# Side-chain replacements in an antibody Fv against an anti-sigma factor antagonist

The target was a bacterial anti-sigma factor antagonist.

Target sequence: MKFDTKKEKGFTVVSITGKMDALTTPEAESKLTGLIEAGERDLVVDLEGLDYISSAGLRGILATAKRLKAERGDIVFANLQGHVTEVFKISGFHSLFKIFDSVDAAVNELRRTE

Starting Fv, with heavy (HC) and light (LC) chains each numbered sequentially: VH: EVQLVESGGGLVQPGGSLRLSCAASGFTDDYYLIHWVRQSPGKGLEWVARIMPWIDNTRYADSVKGRFTISADTSKNTAYLQMNSLRAEDTAIYYCSRSDALQPHLLEYWGQGTLVTVSS VL: DIQMTQSPILLSASVGDRVTITCRASQDIGNLLAWYQQRTNGSPRLLIYSASTLRSGVPSRFSGSRSGTDFTLTISSLQPEDIADYYCQQLLDLPLTFGAGTKVEIK

Predicted starting complex, target first:
């Protein structure tokens, strides 16, 4: 699993590449927690490079969303691909979270609702 | 041992207001949704609204949007449906239901229902 | 909105009969369908989810299947306690939508 961050128009964009499963999700959660503890509140998660997500990965997303809400922050997703798109659909996550076709679309929506 | 109990139904005039409660007990997971689903003789089962209590995420059916507000008090394990500007077509048995956040559309647990009658 | 067309509206059968109820989705929903039972004066009770997965505690005479957008609930040998209304529900998207129901009664 590869985890990268950048700033886009004042928002933190997180790119997760590889797999989010029971073995890798704890690292992803630790890094997301680190961003929140450093003051990040609105995260755009770019999943273009994510090939696989298990139920453990999905619970990691729920836990991150809960932590961000406690700090009055938000989490949105962009660039879902292949199998991960189907997992979000089957699990109903597409109705729980905002999902965008691009990082730019996600950032623009976050700026509009500031 | 898990249980959902609705309360607050009754008879109300058109244009009136009523607040329903859904008290939950025996559940241990924080990652869940509460739904309201109503049932009437002419329309069958109709989904009304849902909330993810642990994040501020609510959704409403178009027929109730702007008139009904779903909310929750997690310290009391209770969800609420505030119903304003009630109409005759809102007459129904109102059920609360609970879903797991990993299967948010699956209505796994249901309460006994509470009757709302809107009539002059 | 996803429409769920359920048939028949009324089904009369004898104890021991094999009973089938069908539900058609207005679009592809994959396996994302649940079946509920509601007895007189009772609440809906989940029987089957993901089209064919039996909920724990539901008798094995209940089964579900899918062919494209057509879904079937089967009771292999109807029992007196199976007198109820049955509803399908799509699990894909909001608003959540249900079939109109099938009333099952004993001759």
């Amino acid at each position: 699993m590869k985890f990268d961050t950048k700033k886009e128009k004042g928002f933190t964009v997180v790119s997760i590449t590889g797999k989010m499963d029971a073995l890798t999700t704890p690292e992803a959660e630790s890094k997301l927690t680190g961003l929140i503890e450093a003051g990040e509140r609105d995260l755009v998660v770019d999943l273009e490079g994510l090939d696989y997500i298990s139920s453990a990965g999905l619970r990691g997303i729920l836990a991150t969303a809960k932590r961000l809400k406690a700090e009055r922050g938000d989490i949105v997703f962009a660039n879902l691909q292949g199998h991960v798109t189907e997992v979000f659909k089957i699990s109903g996550f597409h109705s729980l979270f905002k999902i965008f076709d691009s990082v730019d679309a996600a950032v623009n929506e976050l700026r509009r609702t500031e | 041992e898990v249980q959902l109990v609705e309360s607050g139904g009754g008879l109300v005039q058109p244009g009136g207001s009523l607040r329903l409660s859904c008290a939950a007990s025996g559940f241990t997971d924080d990652y869940y949704l509460i739904h309201w689903v109503r049932q009437s003789p002419g329309k069958g089962l109709e989904w009304v609204a849902r909330i993810m209590p642990w994040i501020d995420n609510t959704r409403y059916a178009d027929s109730v949007k702007g008139r009904f507000t779903i909310s929750a008090d997690t310290s009391k394990n209770t969800a609420y449906l505030q119903m304003n500007s009630l109409r005759a077509e809102d007459t129904a048995i109102y059920y609360c239901s609970r879903s797991d956040a990993l299967q948010p559309h699956l209505l796994e647990y249901w309460g006994q229902g509470t009757l709302v009658t809107v009539s002059s | 909105d996803i429409q769920m067309t359920q048939s028949p509206i009324l089904l009369s059968a004898s104890v021991g009969d094999r009973v089938t109820i069908t539900c058609r989705a207005s679009q592809d929903i994959g396996n994302l369908l649940a079946w509920y039972q509601q007895r007189t004066n009772g609440s809906p009770r989940l029987l089957i989810y993901s089209a064919s997965t039996l909920r724990s505690g539901v008798p094995s005479r209940f089964s579900g299947s899918r062919s494209g957008t057509d879904f079937t609930l089967t009771i292999s040998s109807l029992q007196p306690e199976d007198i109820a209304d049955y509803y399908c529900q799509q699990l894909l998207d909001l608003p959540l939508t249900f079939g109109a129901g099938t009333k099952v009664e004993i001759k």

All structures and binding outcomes described here were computed, not measured.

## Round 1

HC H105Q replaced a CDR-H3 histidine that hydrogen-bonded to target Ser95. The variant was predicted to be a weaker binder, so the starting Fv remained the working design. Gln105 only grazed Ser95, and HC Leu33 lost its packing against target Leu96, suggesting that glutamine supported this patch less well in this background.

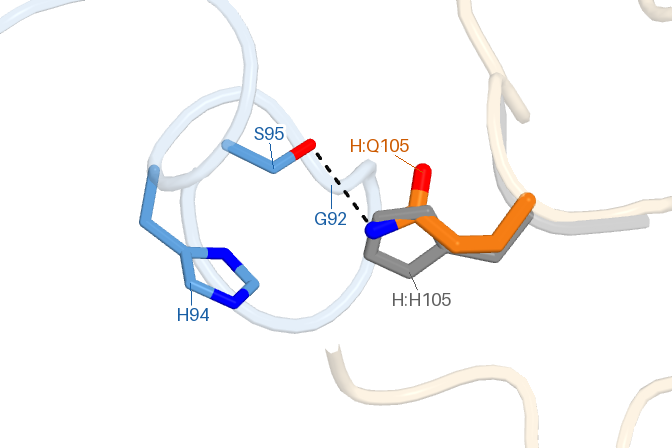
HC H105Q, with the old side chain gray, the new one orange, and target Gly92, His94 and Ser95 blue. These views use one predicted model apiece and draw its polar contacts as dashes; the text goes by what most predictions agree on, which may be fewer bonds.

## Round 2

HC N57E+A101P altered CDR-H2 Asn57, which hydrogen-bonded to the backbone of target Leu96, and CDR-H3 Ala101, which rested against target Leu62. The variant lost much of its predicted affinity and was discarded. No reliable binding geometry emerged, so contacts could not explain the loss.

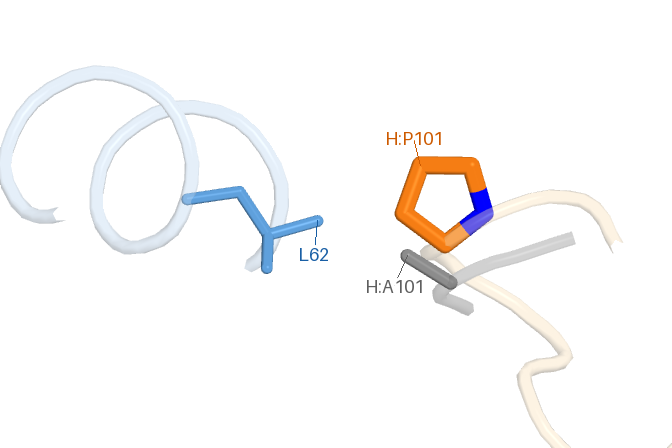
HC A101P beside target Leu62.

## Round 3

HC L33W enlarged a CDR-H1 residue that packed against target Leu96. Predicted binding rose, and the variant became the working design. Trp33 retained that contact, while HC Asn57 gained packing with Leu96 and a hydrogen bond to the target Ser95 backbone. HC Arg50 switched from that backbone to the serine's side chain. The larger ring probably filled out this patch, outweighing the contacts that HC Ala101 and Leu102 lost with target Leu62.

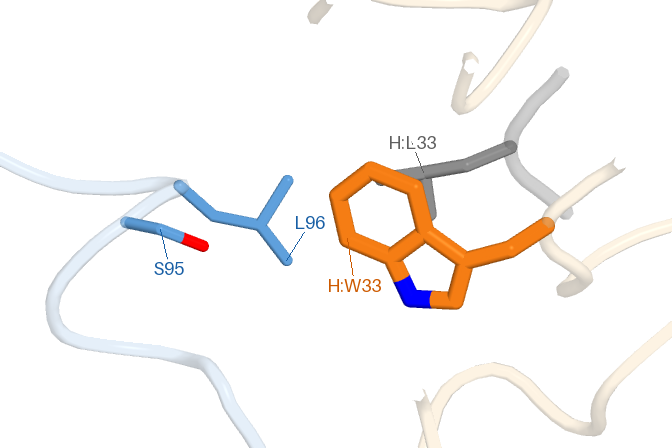
HC L33W with target Ser95 and Leu96.

## Round 4

HC N57E+P104V was combined with LC T53S. Asn57 had engaged target Ser95 and Leu96, CDR-H3 Pro104 had rested on target Ser91, and CDR-L2 Thr53 had made no persistent contact. The variant was modelled as a severely compromised binder and was dropped.

Glu57 touched Ser95 without the backbone hydrogen bond, Val104 met target Ser91 and Gly92, and LC Ser53 remained uninvolved. HC Leu102 gained a backbone hydrogen bond to Ser91 but left target Phe93. The HC replacements were the likelier causes.

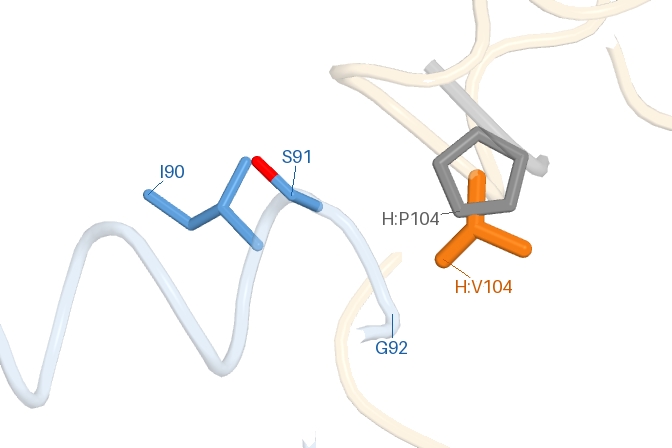
HC P104V with target Ile90, Ser91 and Gly92.

## Round 5

HC N57E+A101P was paired with LC T53S. Asn57 had held target Ser95 and Leu96, Ala101 had only brushed target Leu62 and Ser91, and Thr53 had lacked a stable partner. Predicted affinity fell sharply, and the working design was kept. The variant could not be placed confidently on the target, leaving the cause unresolved.

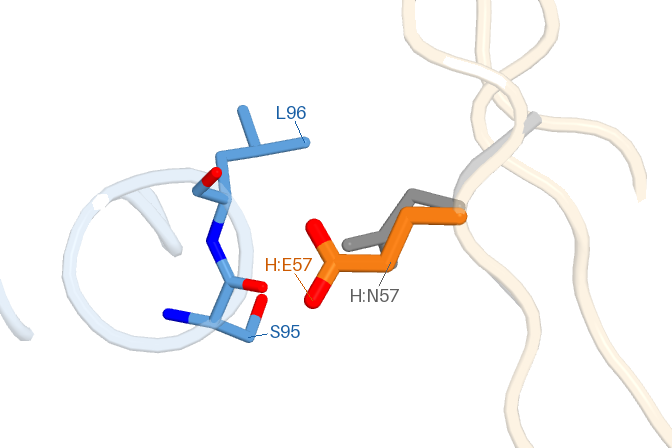
HC N57E near target Ser95 and Leu96, with the variant superimposed on the earlier pose.

## Round 6

HC N57E+A101P was tried without the LC replacement, again altering the contacts with target Ser95 and Leu96 and the marginal ones with Leu62 and Ser91. Computed binding dropped steeply, and the pair was rejected. No dependable pose was found. LC T53S was thus unnecessary for the loss, and HC Trp33 did not rescue the pair.

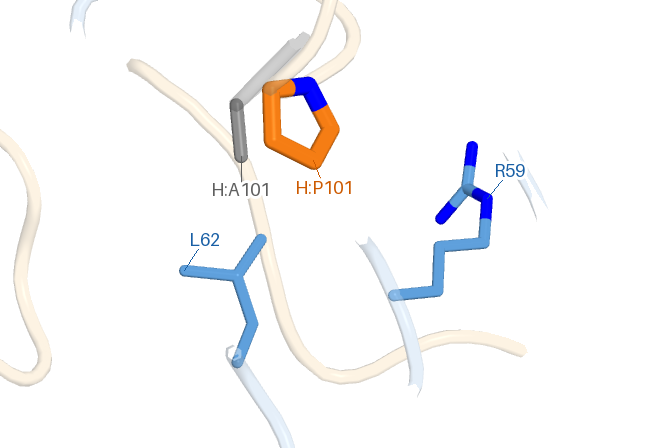
HC A101P with target Arg59 and Leu62.

## Round 7

HC D29N+D30L+Y31R rewrote part of CDR-H1. Asp29 had grazed target Arg59, Asp30 had formed a salt bridge with target Lys66, and Tyr31 had covered target Leu62, Ala63 and Lys66. The variant was predicted to be a far poorer binder and was set aside. Its pose was uncertain, but removing acidic groups and adding arginine beside a basic helix plausibly caused repulsion.

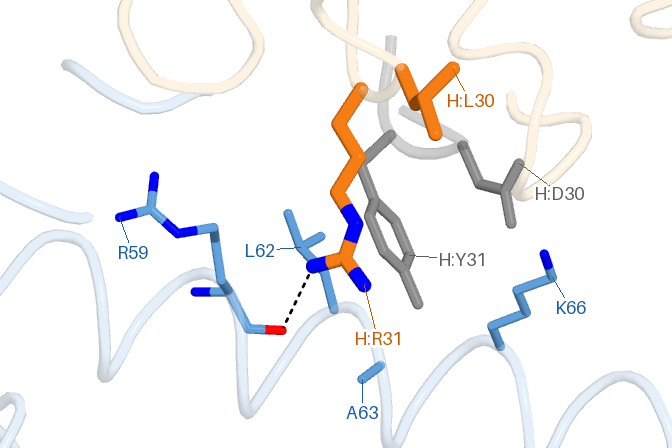
HC D30L+Y31R with target Arg59, Leu62, Ala63 and Lys66.

## Round 8

HC R50K+P104V changed CDR-H2 Arg50, which hydrogen-bonded to target Ser95, and Pro104, which packed against target Ser91. The variant suffered a large loss of predicted affinity and was not retained. Lys50 scarcely reached Ser95, and Val104 only skimmed target Ile90, Ser91 and Gly92. Either loosened contact could have contributed.

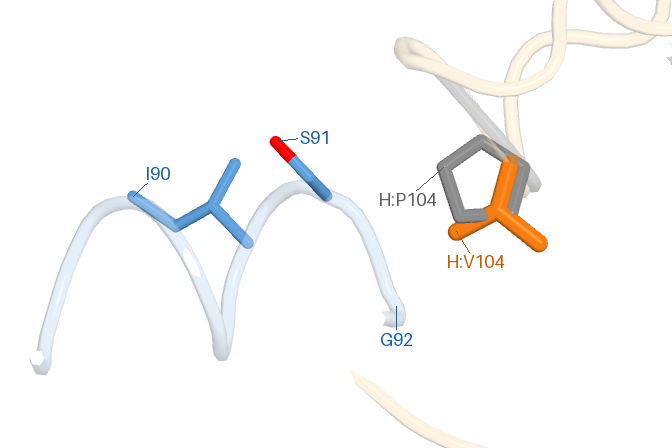
HC P104V beside target Ile90, Ser91 and Gly92.

## Round 9

HC W54M replaced a CDR-H2 tryptophan lying against target Ala65 and Lys66. Modelled binding dropped, and Trp54 was kept. Met54 contacted Lys66 alone, suggesting that a flexible chain covered this helical surface less effectively than the broad indole.

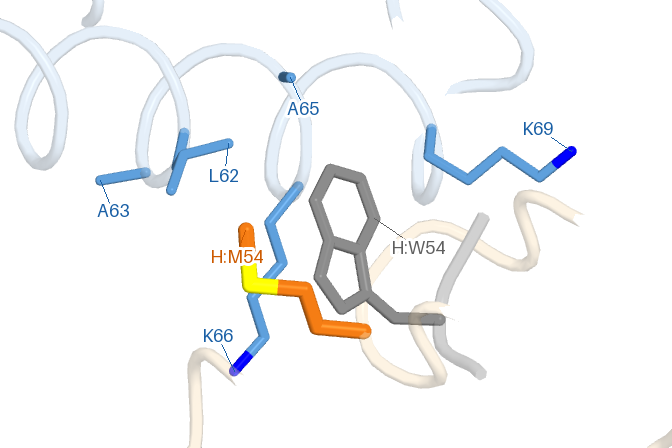
HC W54M with target Leu62, Ala63, Ala65, Lys66 and Lys69.

## Round 10

HC W54L+N57E replaced Trp54, on target Ala65 and Lys66, and Asn57, on target Ser95 and Leu96. The variant behaved in prediction as a much weaker binder and was discarded.

Leu54 met target Leu62 and Lys66, while Glu57 kept Leu96 but lost the Ser95 backbone bond. HC Ile55 gained a backbone hydrogen bond to target Lys69, and HC Tyr31 left Lys66. Unlike asparagine, a charged glutamate side chain cannot donate a hydrogen bond, which may have compounded the loss of the ring.

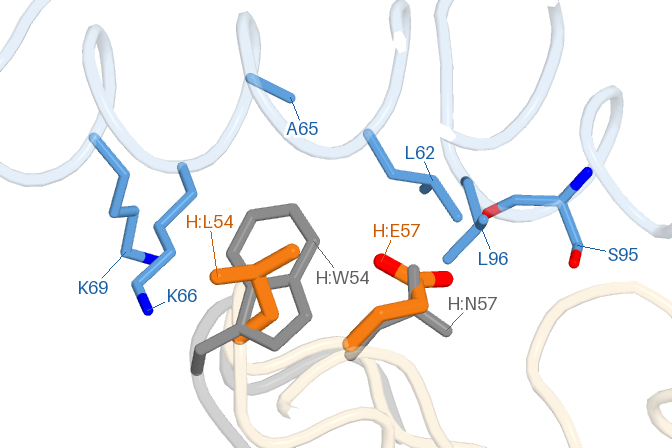
HC W54L+N57E with target Leu62, Ala65, Lys66, Lys69, Ser95 and Leu96.

## Round 11

HC Y31F+H105Q altered Tyr31, which covered target Leu62, Ala63 and Lys66, and His105, which by now had no persistent target contact. The variant gained predicted affinity and became the working design.

Phe31 preserved the same packing, and Gln105 found no stable partner, so contacts did not explain the gain. The tyrosine hydroxyl appeared dispensable. H105Q, unfavorable in round 1, may have been tolerated because the histidine's hydrogen bond was already gone.

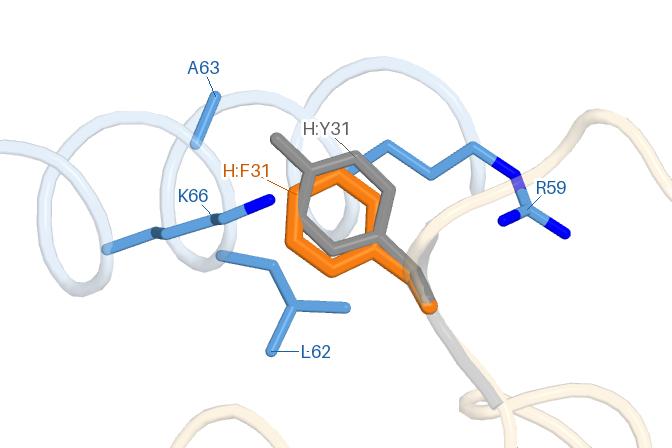
HC Y31F with target Arg59, Leu62, Ala63 and Lys66.

## Round 12

HC W54M+N57E+A101P changed the residues contacting target Ala65 and Lys66, engaging Ser95 and Leu96, and brushing Leu62 and Ser91, respectively. Predicted binding fell steeply, and the working design stood.

In a shifted pose, Met54 lay on target Leu62 and Ala63, Glu57 retained only Leu96, and Pro101 grazed Ser91. HC Asp30 moved its salt bridge from target Lys66 to Arg59, and HC Phe31 left Ala63 and Lys66. New packing of HC Met52 and Ile55 against Leu62 apparently did not compensate.

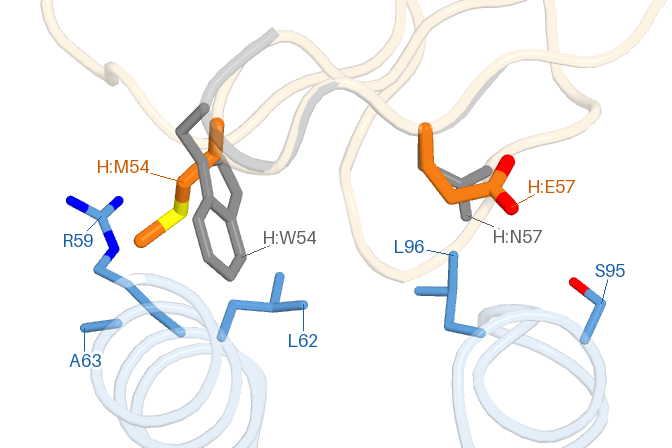
HC W54M+N57E near target Arg59, Leu62, Ala63, Ser95 and Leu96, with the old binder superimposed on the new pose.

## Round 13

HC A101P alone replaced the alanine that lightly touched target Leu62 and Ser91. The variant was modelled as a poorer binder and was rejected. Pro101 made only glancing contacts with these residues and target Arg59. HC Asp30 lost its salt bridge to target Lys66, and HC Trp54 left target Ala65, suggesting that constraining CDR-H3 here disturbed the seating of neighboring loops.

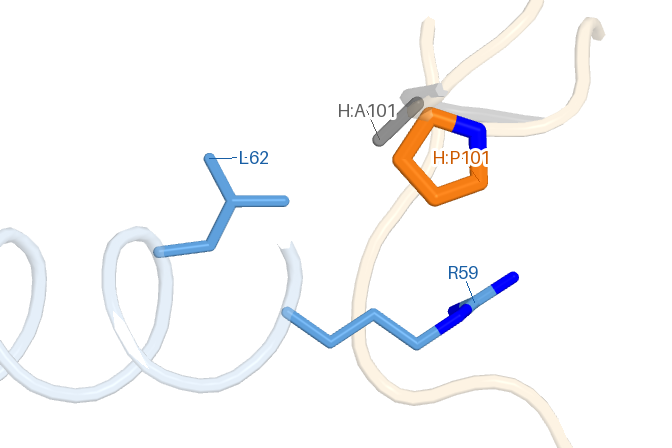
HC A101P beside target Arg59 and Leu62.

## Round 14

HC F31L+W33R+D100E replaced Phe31, on target Leu62, Ala63 and Lys66; Trp33, on target Leu96; and CDR-H3 Asp100, salt-bridged to target Arg59. The variant lost much of its computed affinity and was dropped.

Leu31 kept only Leu62, which HC Trp54 now also contacted, and Glu100 hardly reached Arg59. Arg33 retained Leu96 and hydrogen-bonded to the target Ser91 backbone. Reduced aromatic coverage and the broken salt bridge may both have mattered.

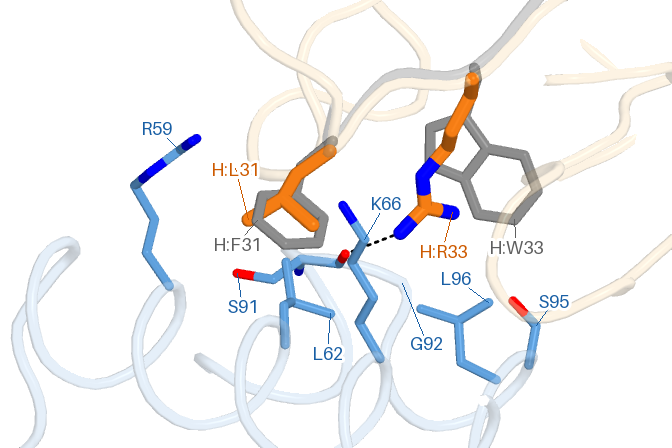
HC F31L+W33R with target Leu62, Lys66, Ser91, Leu96 and nearby residues.

## Round 15

HC P104V alone replaced the proline resting on target Ser91. Predicted binding dropped sharply, and the working design was unchanged. Val104 packed against target Gly92 instead. Its branched side chain probably suited this close approach poorly, which could also account for much of the loss in rounds 4 and 8.

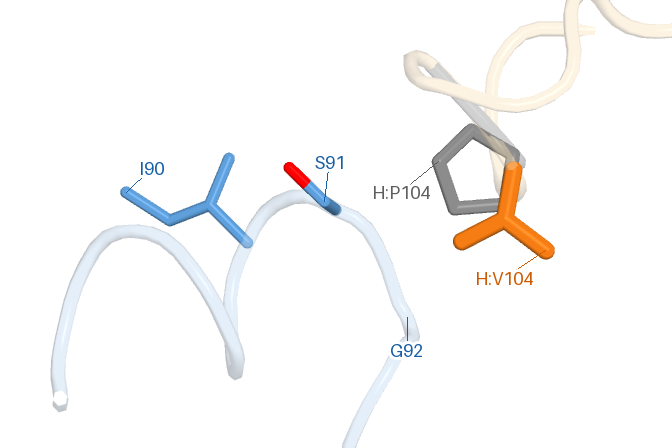
HC P104V near target Ile90, Ser91 and Gly92.

## Round 16

HC R50L+D100S+P104G replaced Arg50, hydrogen-bonded to target Ser95; Asp100, salt-bridged to target Arg59; and Pro104, packed against target Ser91. The variant was predicted to be an improved binder and was adopted.

Leu50 and Ser100 made no lasting target contacts, but Gly104 formed a backbone-to-backbone hydrogen bond with Ser91. The pose shifted, bringing HC Trp33 onto target Gly92, and HC Met52 and Ile55 onto target Leu62. HC Asp30, Phe31 and Trp54 lost their respective contacts with target Lys66, Ala63 and Ala65. Glycine, flexible and bearing the amide hydrogen that proline lacks, may have allowed a closer fit, although no replacement here was tested alone.

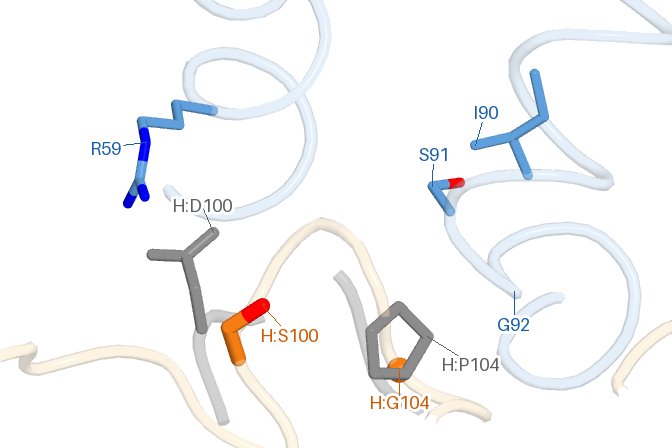
HC D100S+P104G with target Arg59, Ile90, Ser91 and Gly92.

## Final design and target preferences

The best design carried HC Y31F+L33W+R50L+D100S+P104G+H105Q. It was predicted to bind far better than the starting Fv, with a confidently modelled interface.

Final sequence: VH: EVQLVESGGGLVQPGGSLRLSCAASGFTDDFYWIHWVRQSPGKGLEWVALIMPWIDNTRYADSVKGRFTISADTSKNTAYLQMNSLRAEDTAIYYCSRSSALQGQLLEYWGQGTLVTVSS VL: DIQMTQSPILLSASVGDRVTITCRASQDIGNLLAWYQQRTNGSPRLLIYSASTLRSGVPSRFSGSRSGTDFTLTISSLQPEDIADYYCQQLLDLPLTFGAGTKVEIK

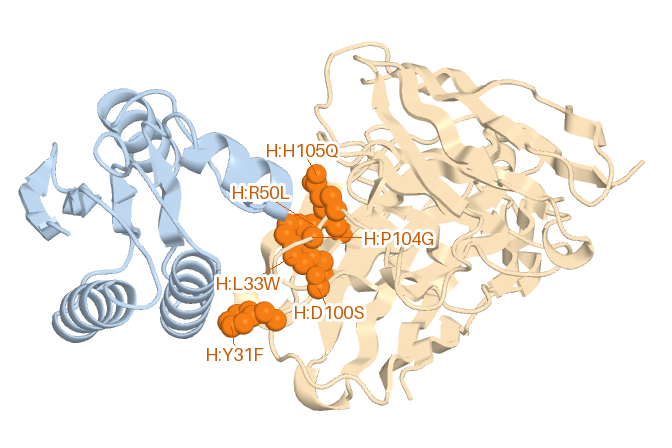
The final complex, with the target pale blue, the binder pale orange, and side chains differing from the start as orange spheres.

The predictions favored aromatic residues at HC 31 and 54, against the target helix bearing Leu62 and Lys66, and tryptophan at HC 33, over target Gly92 and Leu96. Hydrophobic HC Met52 and Ile55 also covered Leu62, while HC Leu102 lay among target Ser55, Leu58, Arg59 and Phe93. LC Leu32, Leu92 and Leu94 together engaged target Lys89, Ile90, His94 and Ser95.

Favored polar contacts mostly involved the target backbone: HC Asn57 bonded to Leu96, HC Arg59 to Ser95 and Leu96, and HC Gly104 to Ser91. HC Gln105 also hydrogen-bonded to target Ser95 in the final pose, whereas the earlier salt bridges proved dispensable there.

The predictions disfavored valine at HC 104, proline at HC 101 and methionine at HC 54. Glutamate at HC 57 and nonaromatic residues at HC 31 always accompanied large predicted losses, although they were tried only alongside other replacements.